# Designing a nanobody against a PadR family regulator

The target is a PadR family transcriptional regulator from Alphaproteobacteria.

Target sequence: MARAPNTSPQAIKLFSAMVSGANQWRHGYDLMQASGLKSGTLYPLLIRLTESDLLESQWSETEGGRPRARQVYRLTKNGISFASSLLAEECVRDLFKPVASP

Starting nanobody, numbered sequentially along its chain: QVQLVESGGGLVQAGDSLRLSCAASGLTFSRVQSGWFRQAPGREREFVASINRSGKTNYGTDSVKGRFAISRDNAKNTMYLQMNSLKPEDTAVYYCAANVPSRSGQLTDYWGQGTQVTVSS

Computed backbone of the complex, before any changes:
Amino acid sequence: MARAPNTSPQAIKLFSAMVSGANQWRHGYDLMQASGLKSGTLYPLLIRLTESDLLESQWSETEGGRPRARQVYRLTKNGISFASSLLAEECVRDLFKPVASP
Amino acid sequence: QVQLVESGGGLVQAGDSLRLSCAASGLTFSRVQSGWFRQAPGREREFVASINRSGKTNYGTDSVKGRFAISRDNAKNTMYLQMNSLKPEDTAVYYCAANVPSRSGQLTDYWGQGTQVTVSS
């Protein structure tokens, strides 16, 4: 059965990092640290998920007093629902994986 | 080719209102994040307001909060900044900006040429 869009291992890593504290806006650098994804993988994924309405982005002066705005990201309502379902499905799949006999 | 053109700037007195407009070609505002920045002489460019793809807005400092309102007219492909109760401290060149994804998966910021807003006491 073909895998549905936005369910890659890289997407799962990003969703895992974003679901706790899902209402918080996060910088791309913080998301690299939390997800373990490098910028060359993270930013194309952020763009794709934003175009799919699973993420949203904005300019923000989230670093207090810094004059330059930076891009920040968070899950949309649709993104929270999608990510929660995906992560729950992955958890169930792991519980039922075969275990080697003693 | 992306172009952003601001209009609506000028000289006004403290307490007046102005509405800035930003017309875009080569991009669609409803598909990107866009916003307004400003730069006063001798200062760094600062964030004023943004509107994202879903229409959610964000504002830079408390000094503009409640006085400025960003909006977007998708039918006209035009973004606006309504500036009320203007103060001399709002004097700056105002820039329209858009954050646009490229086909290579990178984000590029596009900027207009700016429109001068001068608020006299």

All structures and binding effects described here are computed, and none has been measured.

## CDR1 and the neighbouring loops

The starting design is the first reference. The mutation Ser34Ala removes a hydroxyl from a CDR1 residue that only grazes the target's Trp59. Predicted affinity is essentially unchanged, and the reference stays. Alanine makes the same faint contact, so the hydroxyl probably contributes little.

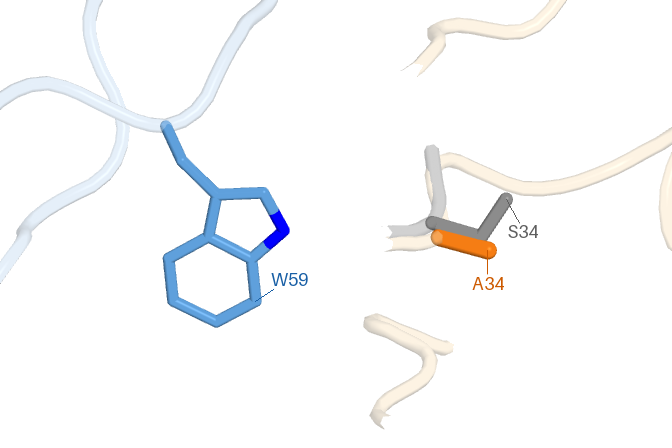
Ser34Ala beside target Trp59, with the old side chain in gray, the new one in orange and the target in blue. These views use one predicted model apiece and draw its polar contacts as dashes; the text goes by what most predictions agree on, which may be fewer bonds.

The next variant combines Ser34Thr and Gly35Lys in CDR1 with Arg53Tyr in CDR2. Ser34 and Gly35 lightly touch target Trp59, while Arg53 brushes target Thr50 and Glu51. The variant is far less likely to bind, by the model, which finds no reliable pose. A long, charged lysine may not fit where glycine sat, but the three effects cannot be separated.

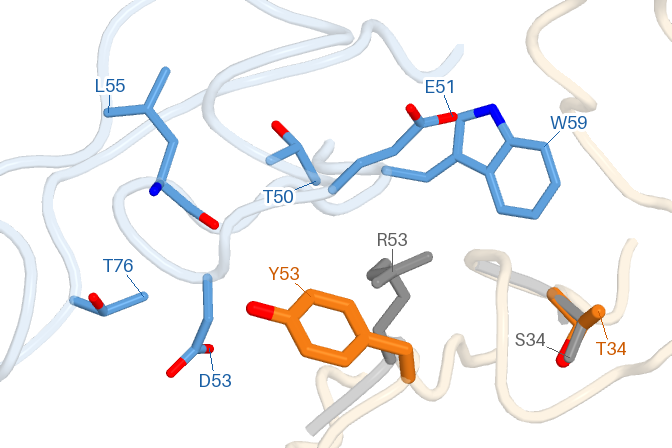
Arg53Tyr and Ser34Thr overlaid on the reference pose, near target Thr50, Glu51, Asp53 and Trp59.

Gln33Tyr, Arg53Leu and Gly105Ile alter one residue in each CDR. Gln33 lies against target Gln58 and Trp59, with hydrogen bonds to the Trp59 backbone and to Gln71. Arg53 is near the target's Thr50 and Glu51, and Gly105 skims its Tyr43, Pro44 and Ile47. This combination comes out far behind in the prediction, with no trustworthy complex. Crowding by the tyrosine ring is one possible cause, and loss of the positive charge at 53 is another.

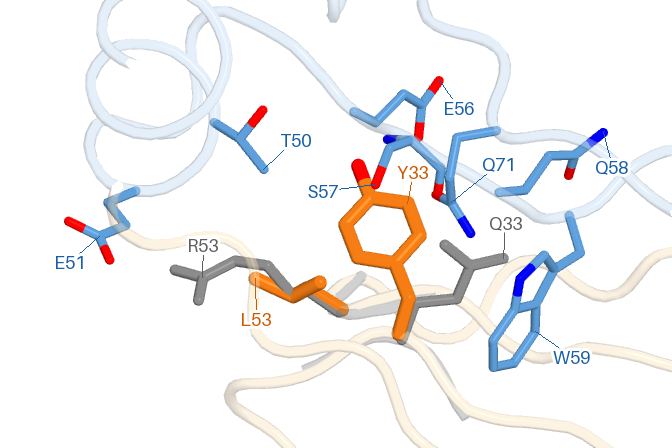
Gln33Tyr and Arg53Leu overlaid on the reference pose, with target Thr50, Glu51, Glu56 to Trp59 and Gln71.

Arg53Lys keeps that charge, and it is paired with Asn99Ser, which shortens a CDR3 residue resting on target Trp59 and Gln71. The pair is expected to enhance affinity and becomes the reference. Where arginine made only glancing contact, Lys53 forms a salt bridge with target Asp53 and a hydrogen bond to the backbone of target Thr50. Ser99 stays against Trp59. Elsewhere, binder Leu107 reaches target Gln71, and binder Lys56 loses its salt bridge with target Glu56. The lysine's new polar contacts are a plausible source of the gain, although the serine may share the credit.

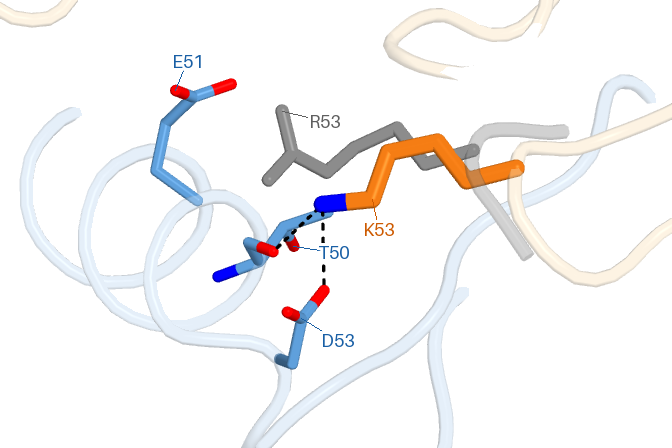
Arg53Lys with target Thr50, Glu51 and Asp53.

## The surface around target Trp59

Ser50Ile, Ser99Gln and Pro101Tyr enlarge three binder residues. Ser50 in CDR2 and Ser99 both contact target Trp59, and Pro101 in CDR3 now rests on target Glu51. The model rates binding as much less likely and cannot place the nanobody with confidence. Larger side chains may leave too little room for the tryptophan, and removing proline could also loosen CDR3.

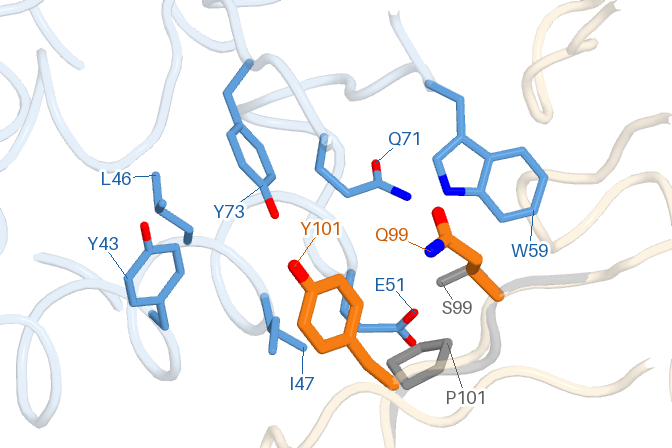
Pro101Tyr and Ser99Gln overlaid on the reference pose, with target residues including Ile47, Glu51, Trp59 and Gln71.

Gly35Ser and Ser50Thr are smaller additions next to target Trp59, which Gly35 grazes and Ser50 lies against. They come with Gln106Arg, at a CDR3 position in slight contact with target Ile47. A large drop in affinity is predicted, and no dependable pose emerges. The space around Trp59 may be too tight even for an added hydroxyl or methyl group, though no single mutation can be blamed.

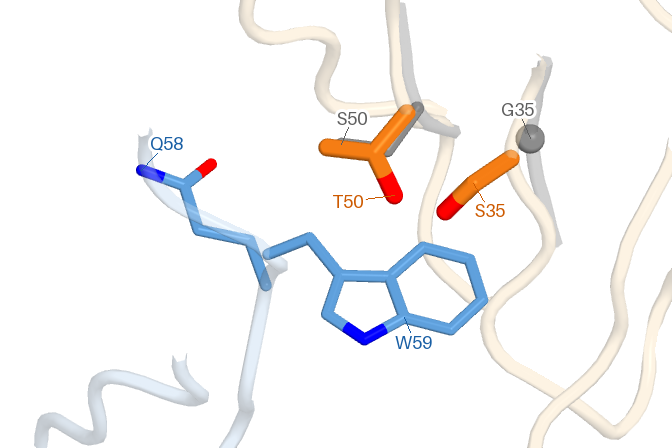
Ser50Thr and Gly35Ser overlaid on the reference pose, beside target Gln58 and Trp59.

Ala98Phe and Gly105Trp put aromatic rings into CDR3. Ala98 is at the fringe of target Trp59, and Gly105 at the fringe of Tyr43, Pro44 and Ile47. In the prediction this variant falls far behind, without a credible binding mode. Either ring could be too bulky, since a small residue with little contact does not necessarily have free space beside it.

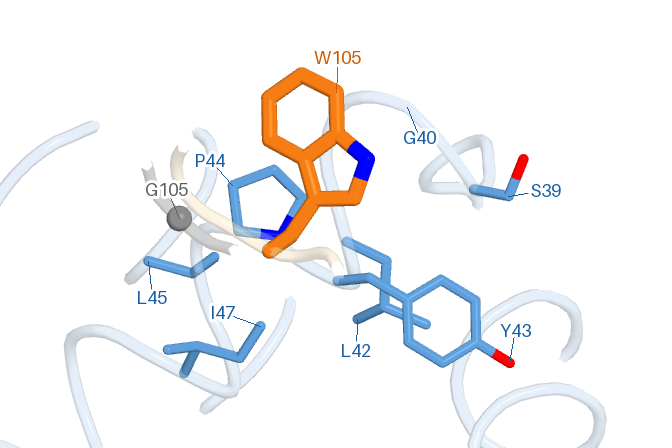
Gly105Trp overlaid on the reference pose, with target residues including Tyr43, Pro44 and Ile47.

Gln33Leu, made alone, replaces the amide that hydrogen bonds to target Gln71 and the Trp59 backbone with a nonpolar group of similar size. The variant is more likely to bind, by the model, and is the new reference. Leu33 nestles against target Ser57, Gln58, Trp59 and Gln71. Binder Ser50 gains a hydrogen bond to target Gln58, binder Asn52 settles against the same residue, and binder Lys53 bonds to the backbone of target Glu51, while Leu107 loses contact with Gln71. A snug hydrophobic fit, together with these adjustments, seems to outweigh the lost hydrogen bonds.

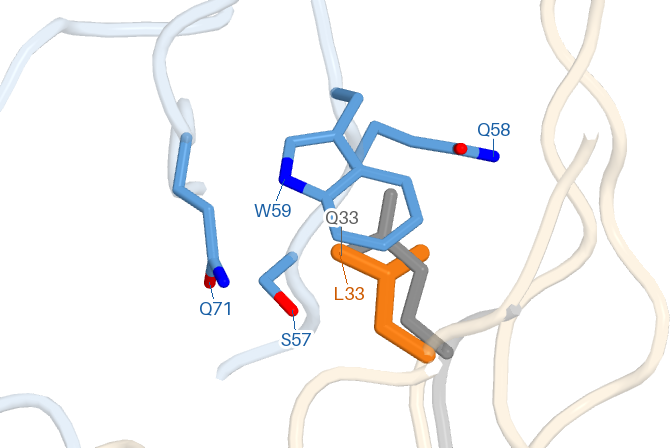
Gln33Leu with target Ser57, Gln58, Trp59 and Gln71.

Ser50Leu makes another polar-to-leucine exchange, at the serine that bonds to target Gln58 and touches Trp59. It is expected to reduce affinity sharply, and the model no longer settles on a pose. Here the cost belongs to a single mutation. Leucine cannot make the hydrogen bond and probably crowds Trp59. Crowding would also fit the earlier variants with isoleucine or threonine at this position.

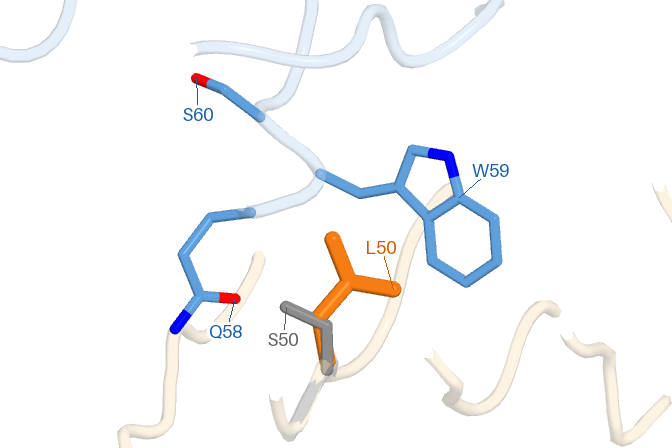
Ser50Leu overlaid on the reference pose, beside target Gln58, Trp59 and Ser60.

In CDR1, Val32Tyr is combined with Ser34Ala. Val32 has no persistent contact with the target, and Ser34 just reaches target Trp59. The variant comes out about level in the prediction, so the reference is kept. Tyr32 also fails to engage the target and Ala34 retains the faint contact, which probably explains why so little changes.

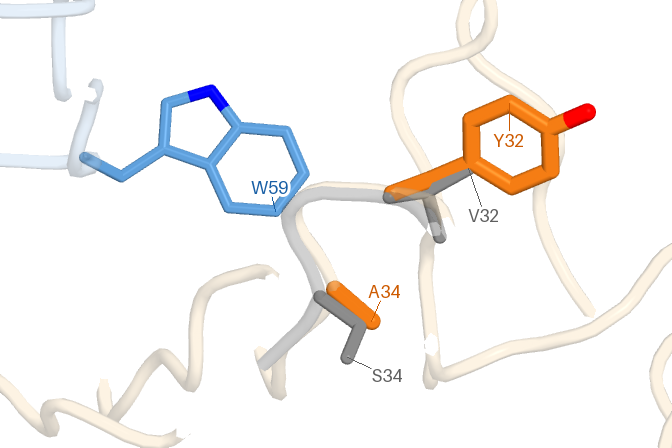
Ser34Ala and Val32Tyr, with target Trp59.

## CDR2 and CDR3 along the target's strand and helix

Lys56Met, Ser99Trp and Gly105Val are tested together. In the current reference, binder Lys56 again forms a salt bridge with target Glu56, and its backbone bonds to Gln58, although its charge lies close to the target's Arg74. Ser99 touches target Trp59 and hydrogen bonds to Gln71, while Gly105 skims the helix around Pro44. Binding becomes far less likely by the model, and no convincing pose remains. Methionine gives up the salt bridge, and tryptophan is probably too large for position 99, but their shares and that of valine are unknown.

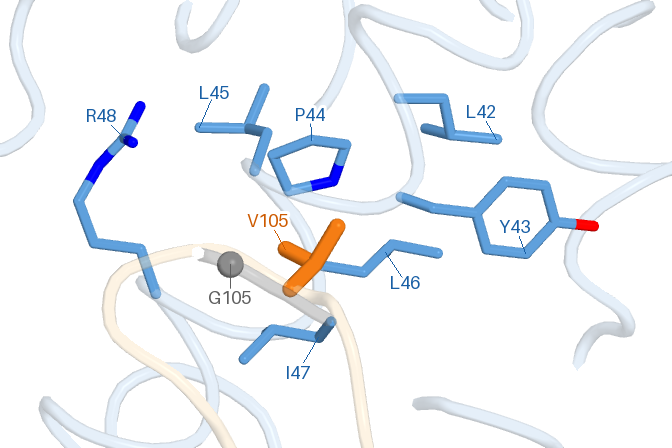
Gly105Val overlaid on the reference pose, beside target Leu42 to Arg48.

Leu107Met changes a CDR3 residue that leans on Ile47 in the target helix. This mutation is expected to reduce affinity, and leucine stays. Met107 still contacts Ile47, but binder Lys53 loses its hydrogen bond to the backbone of target Glu51. The contacts do not clearly explain the decline; the branched, less flexible leucine may simply fit better.

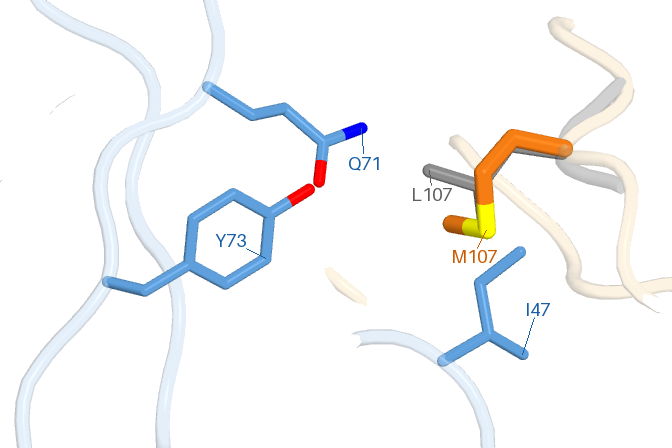
Leu107Met with target Ile47, Gln71 and Tyr73.

Ser54Leu, Gly105Leu and Gln106Arg replace three residues with only marginal contacts. Ser54 in CDR2 is near target Glu56, Gly105 near Tyr43, Pro44 and Ile47, and Gln106 near Ile47. The variant comes out ahead in the prediction and takes over as the reference. Leu54 now lies against Glu56 and Leu105 against Pro44 and Arg48, whereas Arg106 remains peripheral. Binder Lys53 loses its bond to the Glu51 backbone here too, so that bond appears dispensable.

The two leucines probably help by covering more surface, including the nonpolar stems of charged side chains, though neither is tested alone. The earlier variants with isoleucine, tryptophan or valine at 105 all carried other mutations, so they do not show that leucine is the only option.

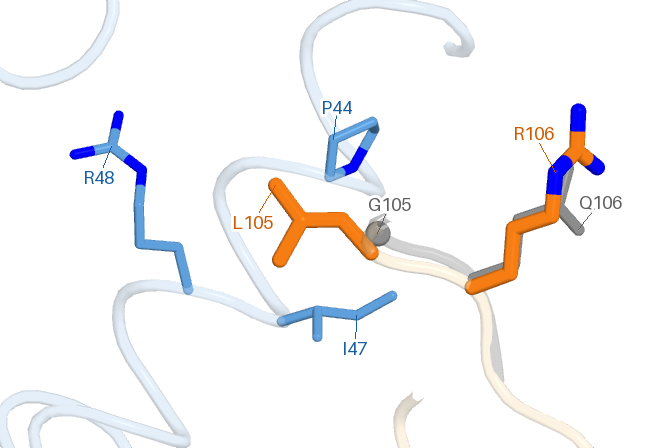
Gly105Leu and Gln106Arg with target Pro44, Ile47 and Arg48.

Ser50Leu and Lys56Leu remove two polar side chains from CDR2: the serine that bonds to target Gln58 beside Trp59, and the lysine paired with target Glu56. The predicted loss of affinity is large, and the pose cannot be assigned reliably. Ser50Leu had this effect by itself, so the result says little about Lys56.

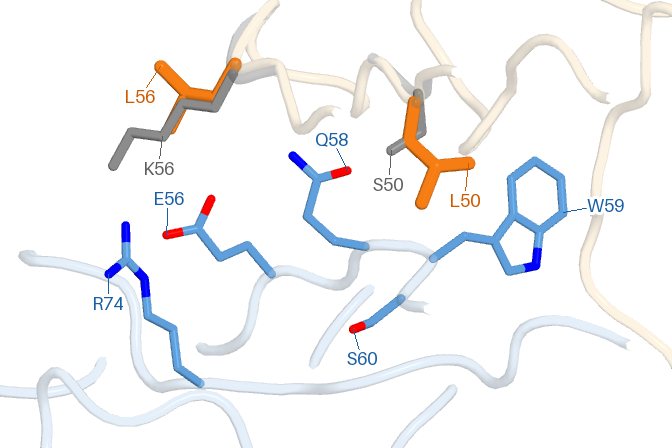
Lys56Leu and Ser50Leu overlaid on the reference pose, with target Glu56, Gln58, Trp59, Ser60 and Arg74.

## CDR1 against the target strand

Ser34Ala is now made in the current reference, where the serine still only brushes target Trp59. The model finds binding about as likely as before, and the serine is retained. Ala34 keeps the light touch, while the binder's framework Glu44 loses contact with target Pro67. That outlying contact seems to matter little.

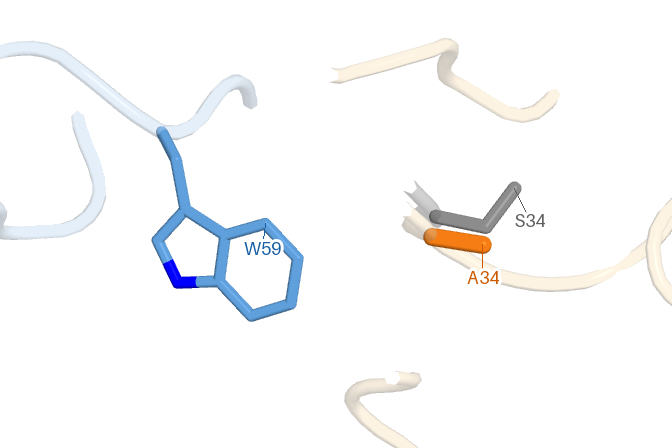
Ser34Ala next to target Trp59.

Leu33Ile, Leu54Met and Asp109Glu are all conservative exchanges. Leu33 sits against target Gln58, Trp59 and Gln71, Leu54 against Glu56, and Asp109 in CDR3 grazes Trp59. Together they are expected to reduce affinity greatly. Ile33 keeps leucine's partners and adds Ser57, but Met54 only skims target Asp53, Glu56 and Thr76, and Glu109 has no lasting contact.

Binder Asn52 also loses its hydrogen bond to target Glu56 and its contact with Gln58. Binder Ser50 bonds to the Trp59 backbone in place of Gln58, and binder Lys56 picks up target Trp25. The changes in side-chain shape may unseat CDR2 from the strand, though the responsible mutation is not isolated.

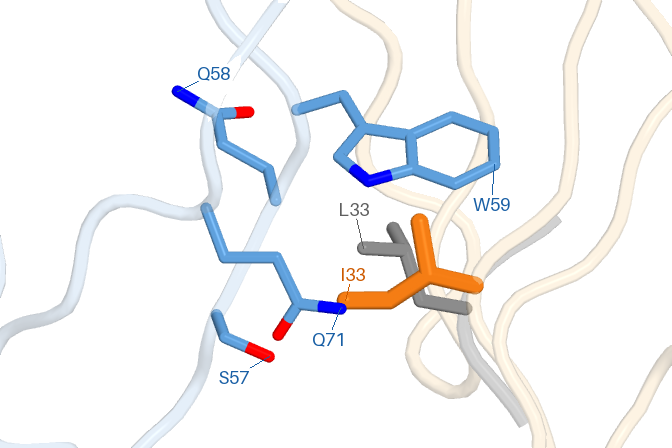
Leu33Ile with target Ser57, Gln58, Trp59 and Gln71.

Leu33Val and Leu105Lys replace the leucine that contacts target Gln58, Trp59 and Gln71 and the one covering Pro44 and Arg48. This variant ends up well behind in the prediction, by a large margin. Val33 touches Ser57, Gln58 and Trp59 but falls short of Gln71, and Lys105 only grazes Pro44 and Ile47. New contacts do not compensate: binder Ser50 bonds to the Trp59 backbone, the backbone of binder Thr61 bonds to target Glu61, and Leu107 reaches Gln71. Reduced hydrophobic contact at either site is a likely cause, and target Arg48 may also repel the lysine.

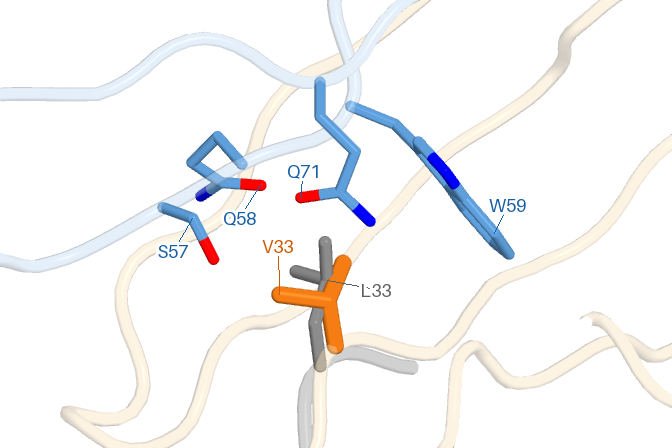
Leu33Val with target Ser57, Gln58, Trp59 and Gln71.

## What this target asks of a binder

The best design is the reference carrying Gln33Leu, Arg53Lys, Ser54Leu, Asn99Ser, Gly105Leu and Gln106Arg. It comes out far ahead of the starting design in the prediction, and its interface is modelled with confidence.

Its sequence is: QVQLVESGGGLVQAGDSLRLSCAASGLTFSRVLSGWFRQAPGREREFVASINKLGKTNYGTDSVKGRFAISRDNAKNTMYLQMNSLKPEDTAVYYCAASVPSRSLRLTDYWGQGTQVTVSS

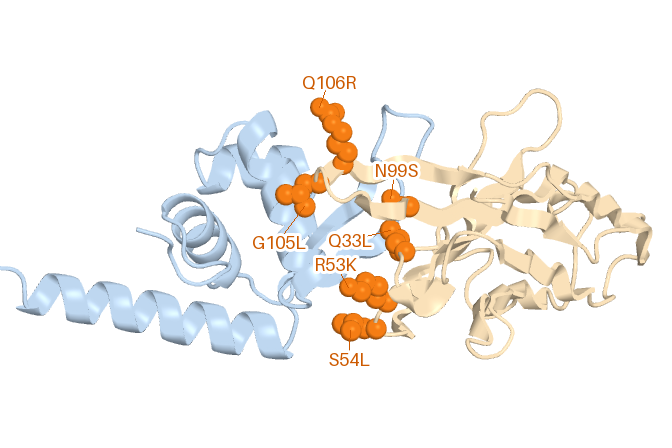
The final complex, with the target in pale blue, the binder in pale orange and the side chains that differ from the start as orange spheres.

The modelled interface centres on target Trp59, enclosed by the binder's Leu33, Ser50, Ala97 and Ser99 and its framework Phe37 and Phe47. The predictions favor leucine at 33, with small residues at 50 and 99, where serines hydrogen bond to target Gln58 and Gln71. Position 34 accepts serine or alanine.

Along the target strand, they favor keeping the polar contacts of binder Asn52, Lys56 and Asn58, with Leu54 against target Glu56 and Lys53 paired with target Asp53. On the target helix, they favor nonpolar side chains: binder Pro101 at Glu51, Leu105 at Pro44 and Arg48, and Leu107 at Ile47.

The clearest predicted penalties come from leucine at 50 and, less severely, methionine at 107. On the weaker evidence of combined mutations, the predictions also argue against enlarging positions 35, 98 or 99, exchanging Leu33 for an aromatic or β-branched residue, and placing a positive charge at 105.